Nanobody edits against a fibronectin type III domain of cardiac myosin-binding protein C

A tyrosine on a strand is the most distinctive residue of this site on human cardiac myosin-binding protein C, offering both a ring to lean on and a hydroxyl for hydrogen bonds. Around it lie prolines, small hydrophobic residues and loops carrying acidic side chains. All structures and binding outcomes here are computational estimates, and none has been measured.

Target domain: EPTHLAVEDVSDTTVSLKWRPPERVGAGGLDGYSVEYCPEGCSEWVAALQGLTEHTSILVKDLPTGARLLFRVRAHNMAGPGAPVTTTEPVTVQEI

Starting nanobody: EVQLVESGGGLVQAGGSLRLSCVASGIPISNRVLAWYRQPPGNERDWVATISRTSTYYADSVKGRFTVSRDNAKNTLYLQMNSLEPEDTATYYCWDFNNRIWGQGTLVTVSS

The two are predicted to dock like this:
């Protein structure tokens, strides 16, 4: 799984995340990362990004102001998605 | 094209009830994470309620008074509002977490 998932910045409608690549990458290398989010307390995750990103950061736009959200990131390789890393605390979509 | 359209707002006396509807087009609402938000006059938009495939969630200020539900056959999200208070006056919006889109809103005015 990816490591060091952190919220880099938050605005009234955006959340910026960054992470690091997994320590181990299986045969065939890394295809990219998927990013998902869900409201605090909800166990049903929805895509923050269509498809995969090669980058280890993302700006998630158009979020509802005041929402409390969890985010998770998975690395993908030819064998499929790996285990996610999840933000440990809900992120509030509100500029400080 | 994906659209959410709210309706059912209006003027209601304190203590009264109102049911809001949010009709989706271009997407099925089944298995989606959907929510109601409201924006009181001159204030920021606040979360009201969320419905997932398995569960419902409510802001503390509305627990026990409001109920969120969906009707997959009609592709409609509902918000049943009971025991309305003047502080519930706001424009109510539906929100789709999957597509990150808002409806246009429906105004609810609660008079004392």
């Amino acid at each position: 799984e990816p490591t060091h998932l952190a919220v880099e910045d938050v605005s009234d409608t955006t959340v910026s995340l960054k992470w690091r690549p997994p320590e181990r990458v299986g045969a065939g290398g890394l295809d990219g990362y998927s990013v998902e989010y869900c409201p605090e307390g909800c166990s049903e995750w929805v895509a923050a990004l269509q498809g995969l990103t090669e980058h280890t950061s993302i700006l998630v736009k158009d979020l509802p102001t005041g929402a409390r959200l969890l985010f998770r990131v998975r690395a993908h390789n030819m064998a499929g998605p790996g285990a996610p890393v999840t933000t440990t605390e809900p992120v509030t979509v509100q500029e400080i | 094209e994906v659209q959410l359209v709210e309706s059912g707002g209006g003027l209601v006396q304190a203590g009264g009830s109102l049911r809001l509807s949010c009709v989706a087009s271009g997407i099925p609402i089944s298995n989606r994470v959907l929510a109601w938000y409201r924006q009181p006059p001159g204030n920021e938009r606040d979360w009201v309620a969320t419905i997932s495939r398995t569960s419902t969630y409510y802001a503390d200020s509305v627990k026990g008074r409001f109920t969120v539900s969906r009707d997959n056959a009609k592709n409609t999200l509902y918000l049943q509002m009971n025991s309305l208070e003047p502080e519930d006056t706001a424009t109510y919006y539906c929100w789709d977490f999957n597509n990150r889109i808002w409806g246009q809103g429906t105004l609810v005015t609660v008079s004392s």

Numbering runs sequentially along each chain, with no antibody scheme. That tyrosine is target Y37. At the start, the binder's CDR3 meets it through F97 and R100, while CDR2 faces the target loop from E40 to E44. Every edit is in the binder, and each variant is built from and compared with the best design so far.

1. F to D at position 97 is predicted to diminish binding sharply. Binder F97 rests against target Y37 and P39 and makes a backbone hydrogen bond to that tyrosine. With aspartate, no reliable complex is modelled. A short, charged side chain is probably a poor substitute for a ring on this hydrophobic surface.

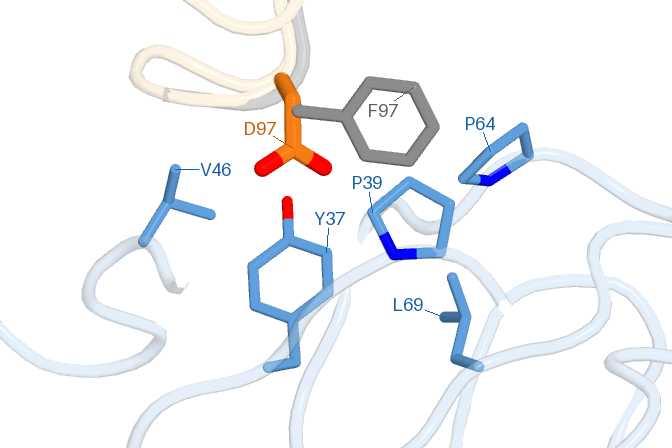
F to D at position 97, overlaid on the earlier pose near target Y37 and P39, with the old side chain gray, the new one orange and target residues blue. Throughout, dashed lines are the polar contacts of just the one model drawn; some don't hold up in repeat predictions, and the text doesn't count them.

2. V to F at position 33 with F to P at position 97 is predicted to be highly deleterious. Binder V33, in CDR1, originally touches target P39, E44 and V46, but the variant's placement is uncertain. Phenylalanine might crowd that spot, while proline removes both the ring and the backbone NH at 97. Either edit could be responsible.

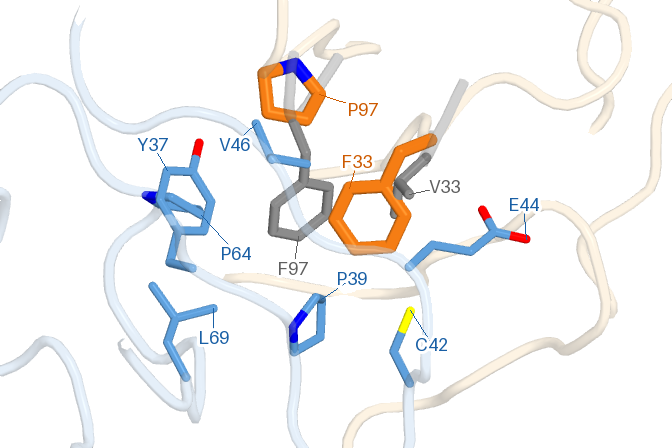
V to F at position 33 and F to P at position 97, with target Y37, P39, E44 and V46.

3. N to G at position 98 is predicted to be neutral. The CDR3 asparagine lies against target V46, whereas glycine only grazes that area and binder F97 picks up a V46 contact. The asparagine seems dispensable, but the starting design stays in place.

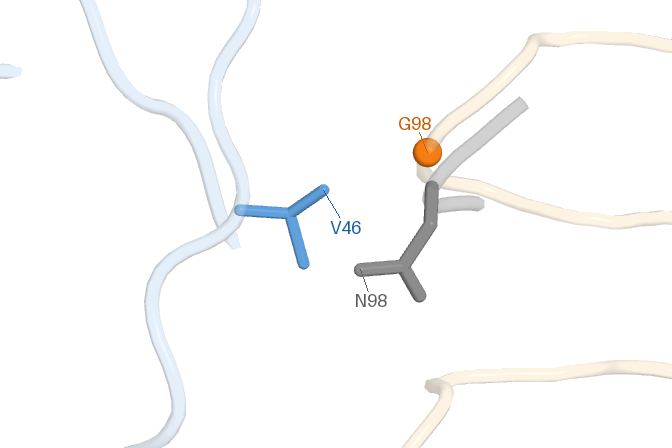
N to G at position 98, beside target V46.

4. With S to R at position 52 and Y to E at position 57, predicted affinity decreases steeply. In the starting CDR2, S52 touches target E44 and Y57 covers target G41 and C42. Arginine might seem a natural partner for E44, yet no dependable pose emerges. Its bulk could be the trouble, as could the new acid near target E40.

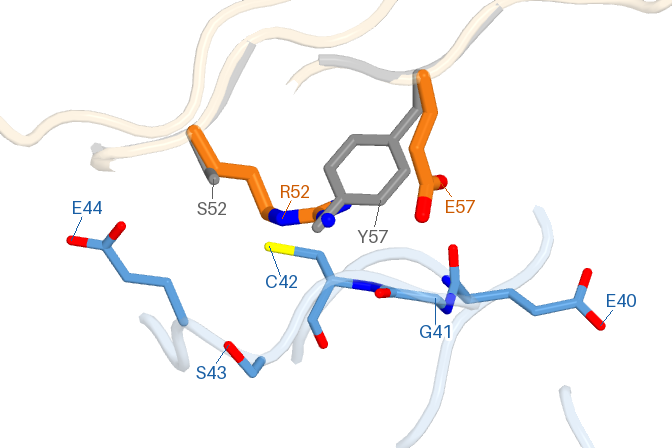
S to R at position 52 and Y to E at position 57, overlaid on the earlier pose by target E40 through E44.

5. T to L at position 50 plus S to Y at position 52 is expected to give a weaker binder. Binder T50 only brushes target P39, and S52 sits against target E44. Both replacements are larger, which may leave CDR2 too little room, although the modelled complex is too uncertain to show a clash.

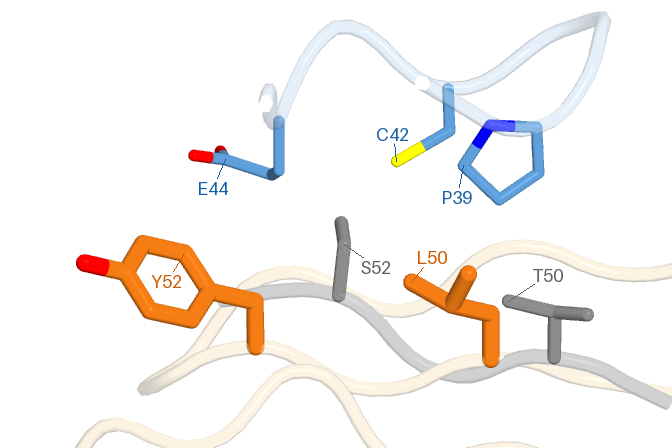
T to L at position 50 and S to Y at position 52, with target P39, C42 and E44.

6. S to R at position 52, now with W to M at position 95, is predicted to be severely damaging. Binder W95 normally lies on target P64, a favorable pairing of rings that methionine cannot reproduce. The variant has no trustworthy pose. Arginine at 52 has now appeared in two poor variants, though never alone.

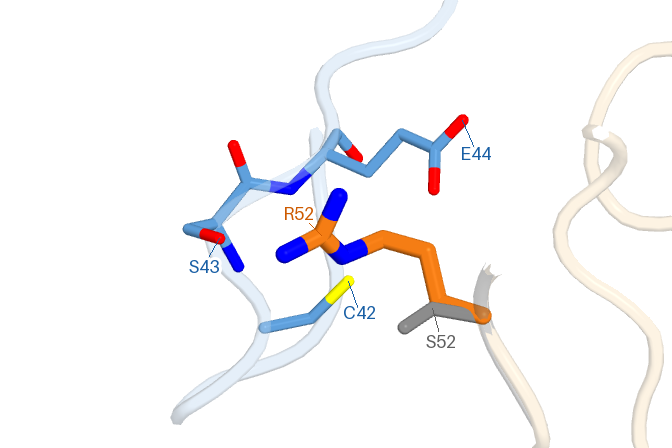
S to R at position 52, overlaid on the earlier pose near target C42, S43 and E44.

7. S to G at position 52 with Y to I at position 57 is predicted to boost binding. Glycine hardly reaches target E44, and isoleucine keeps the target G41 contact while giving up C42. Binder T54 gains backbone and side-chain hydrogen bonds to E44, and F97 reaches target P64. Meanwhile, binder R53 loses its salt bridge to E44, and V33 its contact with that residue. Smaller side chains may let CDR2 settle into a better hydrogen-bonding position. Both edits carry forward in the new best design so far.

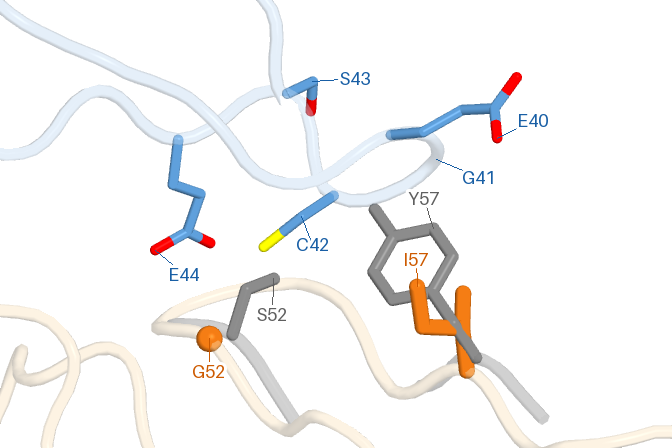
S to G at position 52 and Y to I at position 57, along target E40 through E44.

8. Predicted affinity decreases with R to S at position 53 and I to D at position 57. Serine keeps the backbone hydrogen bond to target E44 and adds one from its side chain, while aspartate still touches target G41. These contacts do not explain the drop. One possibility is that aspartate is unwelcome so close to target E40.

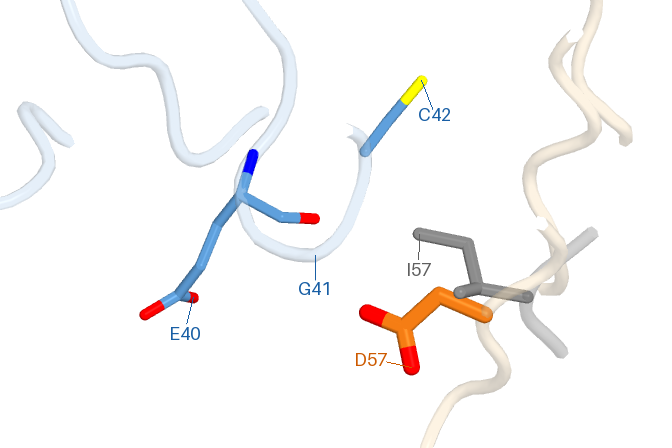
I to D at position 57, near target E40, G41 and C42.

9. F to L at position 97 is expected to make a much weaker binder. Leucine preserves the backbone hydrogen bond and the contacts with target Y37 and P39, but touches V46 instead of P64. Binder I57 also comes away from target G41. This single edit suggests that hydrophobicity is not enough at 97, where a broad, flat ring seems to matter.

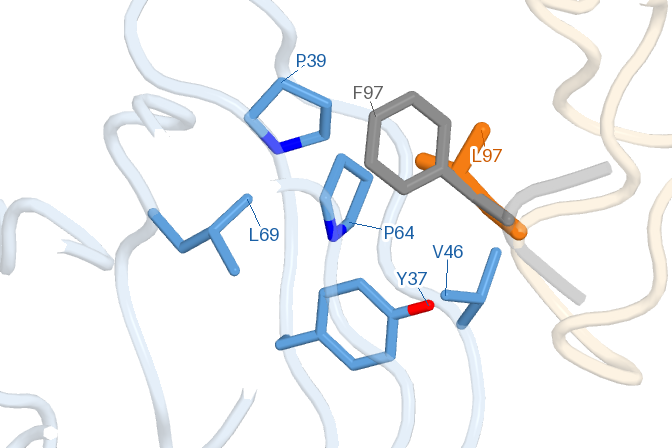
F to L at position 97, among target Y37, P39, V46 and P64.

10. S to L at position 55 together with F to G at position 97 is predicted to diminish binding greatly. Binder S55 only skims target C42 and E44, whereas F97 spans target Y37, P39 and P64. The variant cannot be placed with confidence. Losing the ring is the likelier cause given the other results at 97, but the leucine may contribute.

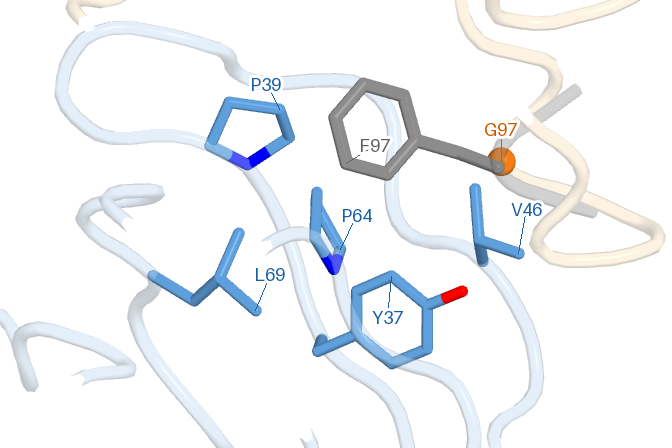
F to G at position 97, with target Y37, P39 and P64.

11. R to K at position 53 is predicted to be tolerated, with essentially no change. Both residues hydrogen-bond to target E44 through the backbone, an interaction that needs no particular side chain. The best design so far keeps its arginine.

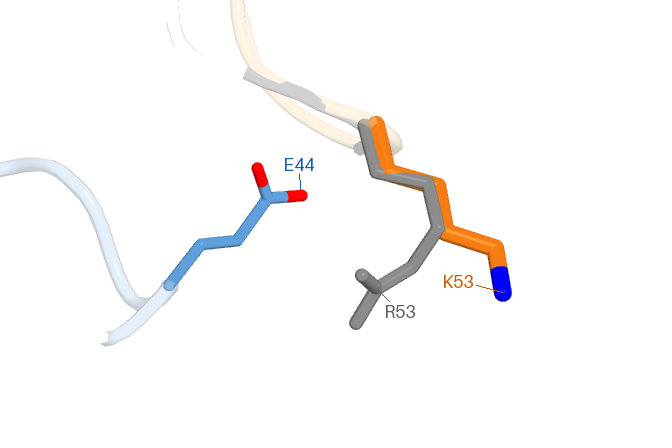
R to K at position 53, next to target E44.

12. G to I at position 52 with S to E at position 55 is predicted to be strongly deleterious. Isoleucine presses against target C42 and E44, and glutamate lightly touches target G41 and S43. Binder R53 regains its salt bridge, but the hydrogen bonds from its backbone and from T54 to E44 disappear. Bulk at 52 may push the loops out of register, and the added acid may hurt too. The salt bridge evidently does not compensate.

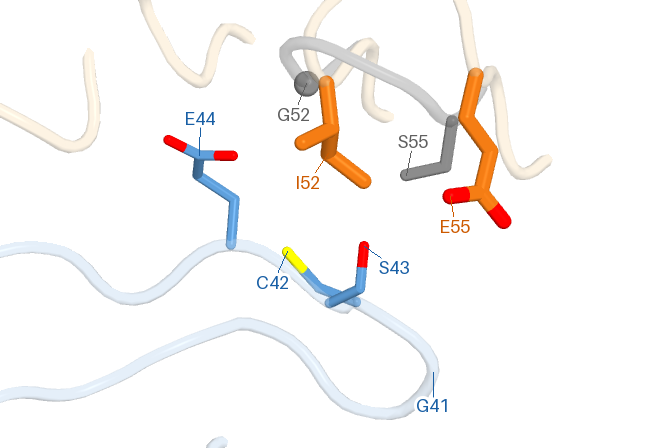
G to I at position 52 and S to E at position 55, facing target G41 through E44.

13. With R to E at position 53 and F to W at position 97, predicted affinity increases. Tryptophan keeps the phenylalanine's interactions with target Y37, P39 and P64 and extends to A67 and L69. Glutamate retains the backbone hydrogen bond to target E44, although it brings like charges close together. Wider hydrophobic coverage is the more plausible source of the gain, but the edits are not separated here. Both join the best design so far.

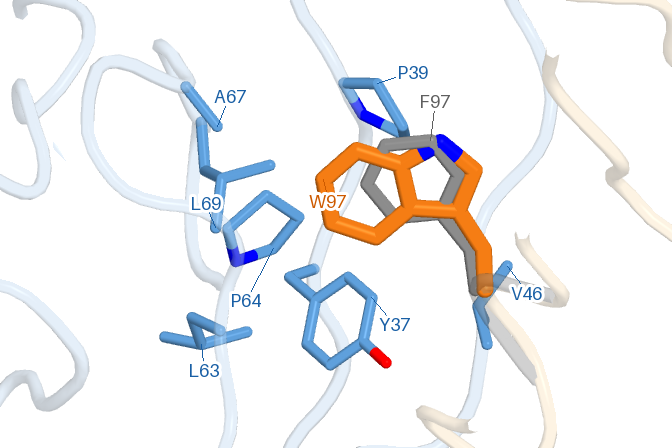
F to W at position 97, among target Y37, P39, P64, A67 and L69.

14. I to D at position 57 and W to F at position 97 together are predicted to diminish binding. Aspartate still meets target G41, but the smaller ring no longer reaches target A67 and L69. Binder R100 also stops leaning on target Y37, while V33 gains a contact with target P39. The result fits a preference for tryptophan, though the aspartate could share the blame.

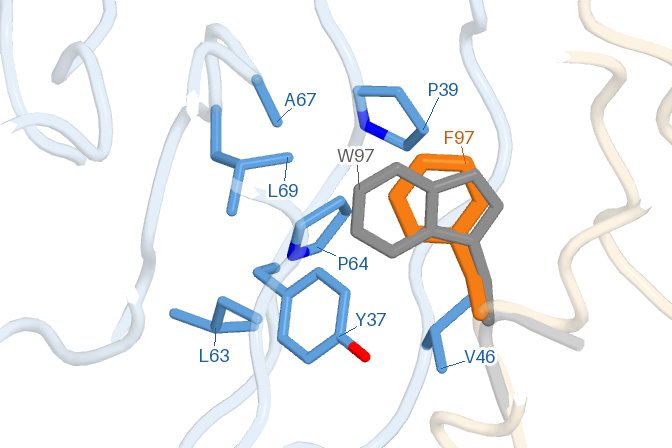
W to F at position 97, with target Y37, P39, P64, A67 and L69.

15. R to Y at position 100 is predicted to be very damaging. This CDR3 arginine hydrogen-bonds to target Y37 and to the backbones of target A48 and K61, while lying along D62 and L63. No convincing pose is found with tyrosine. A rigid ring with one hydroxyl probably cannot replace a long, flexible side chain that donates hydrogen bonds in several directions.

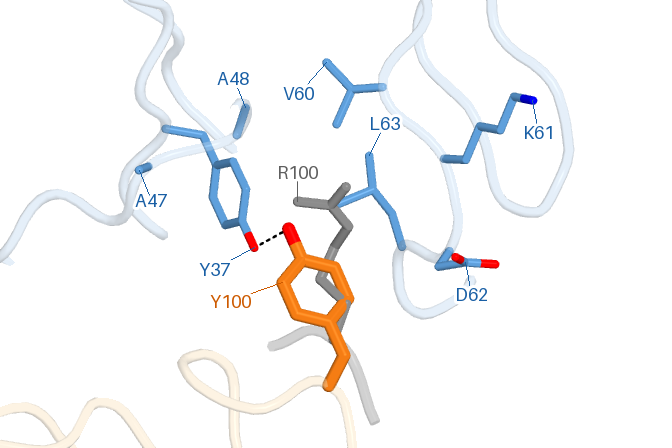
R to Y at position 100, near target Y37, A48, K61, D62 and L63.

16. A far weaker binder is expected from T to L at position 54 with R to Q at position 100. Leucine lacks the hydroxyl that binder T54 offers target E44. Glutamine is polar, but shorter than arginine and uncharged, so it may fail to bridge target A48 and K61. The pose is unresolved, and either loss could explain the result.

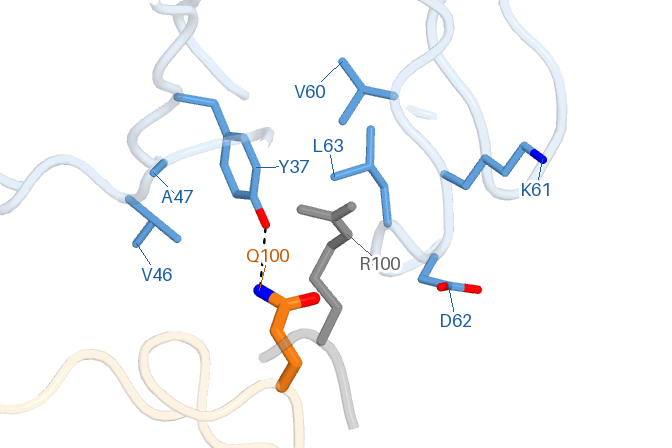
R to Q at position 100, near target Y37, K61, D62 and L63.

17. R to D at position 32 is predicted to be beneficial. Neither residue at this CDR1 position makes a persistent contact with the target, so the contacts offer no explanation. An indirect effect on loop shape or charge balance is conceivable. The edit is kept in the best design so far.

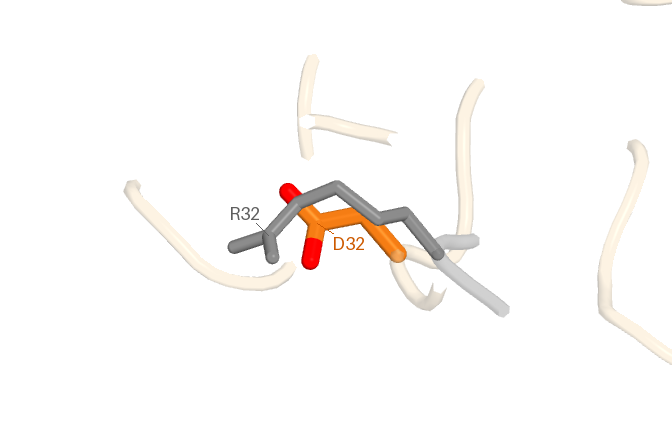
R to D at position 32, with no target residue close enough to be drawn.

18. Predicted affinity decreases for I to Q at position 57 with N to V at position 98. Glutamine stays against target G41 and adds a hydrogen bond to its backbone, while valine touches target V46 as asparagine does. The cause is not apparent from these contacts, and an extra hydrogen bond does not guarantee a better prediction.

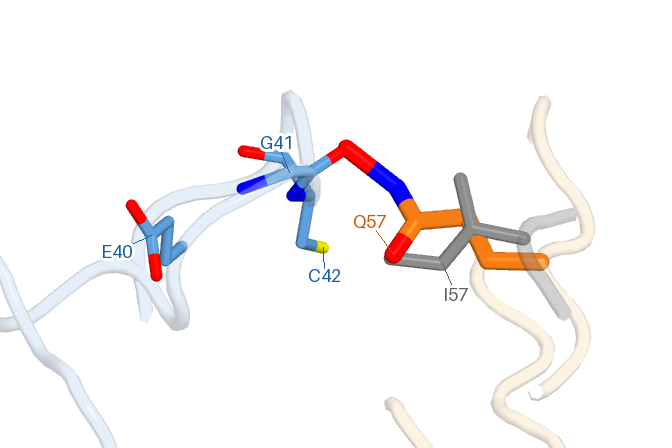
I to Q at position 57, beside target E40, G41 and C42.

19. W to F at position 97 with R to Y at position 100 is predicted to diminish binding substantially. Phenylalanine again falls short of target A67 and L69. Tyrosine hydrogen-bonds to target Y37 and touches D62 and L63, but misses arginine's bonds to the A48 and K61 backbones. Binder T50 gains a contact with target P39, and T54 a hydrogen bond to target S43, apparently too little to offset those losses.

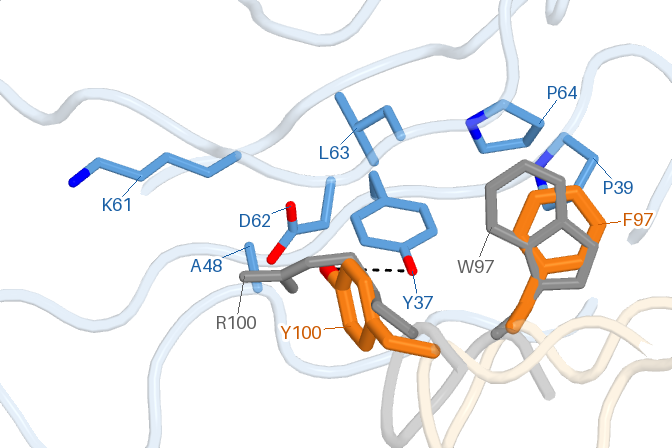
W to F at position 97 and R to Y at position 100, with target Y37, P39, A48, K61 and P64.

The overall best is variant 17, which has a confidently modelled interface and is expected to be a much stronger binder than the start. It carries R to D at position 32, S to G at position 52, R to E at position 53, Y to I at position 57 and F to W at position 97.

Final nanobody: EVQLVESGGGLVQAGGSLRLSCVASGIPISNDVLAWYRQPPGNERDWVATIGETSTIYADSVKGRFTVSRDNAKNTLYLQMNSLEPEDTATYYCWDWNNRIWGQGTLVTVSS

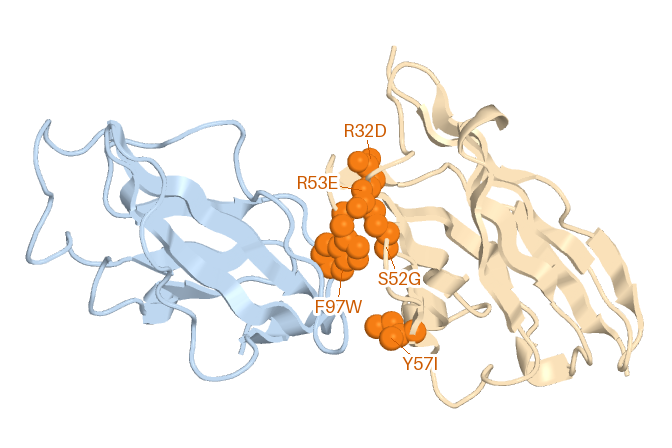
The final complex, with the target pale blue, the binder pale orange and side chains that differ from the start as orange spheres.

The predictions favor a binder anchored through CDR3. Position 97 needs a large aromatic side chain, with tryptophan covering target Y37, P39, P64, A67 and L69. Position 100 favors arginine, which reaches target Y37 and the A48 and K61 backbones. Binder W95, together with the binder's framework residues Y37 and W102, surrounds target P64, although none of these is tested alone.

In CDR2, the favored arrangement has glycine at 52, isoleucine at 57 against target G41, and hydrogen bonds to target E44 from the backbone at 53 and from T54. A positive charge at 53 appears unnecessary, and in CDR1 aspartate is preferred to arginine at 32 for reasons that remain unclear. The predictions argue against non-aromatic residues at 97 and against replacing R100. With less certainty, because those edits always come in pairs, they also disfavor bulk at 52 and acidic or amide side chains at 57.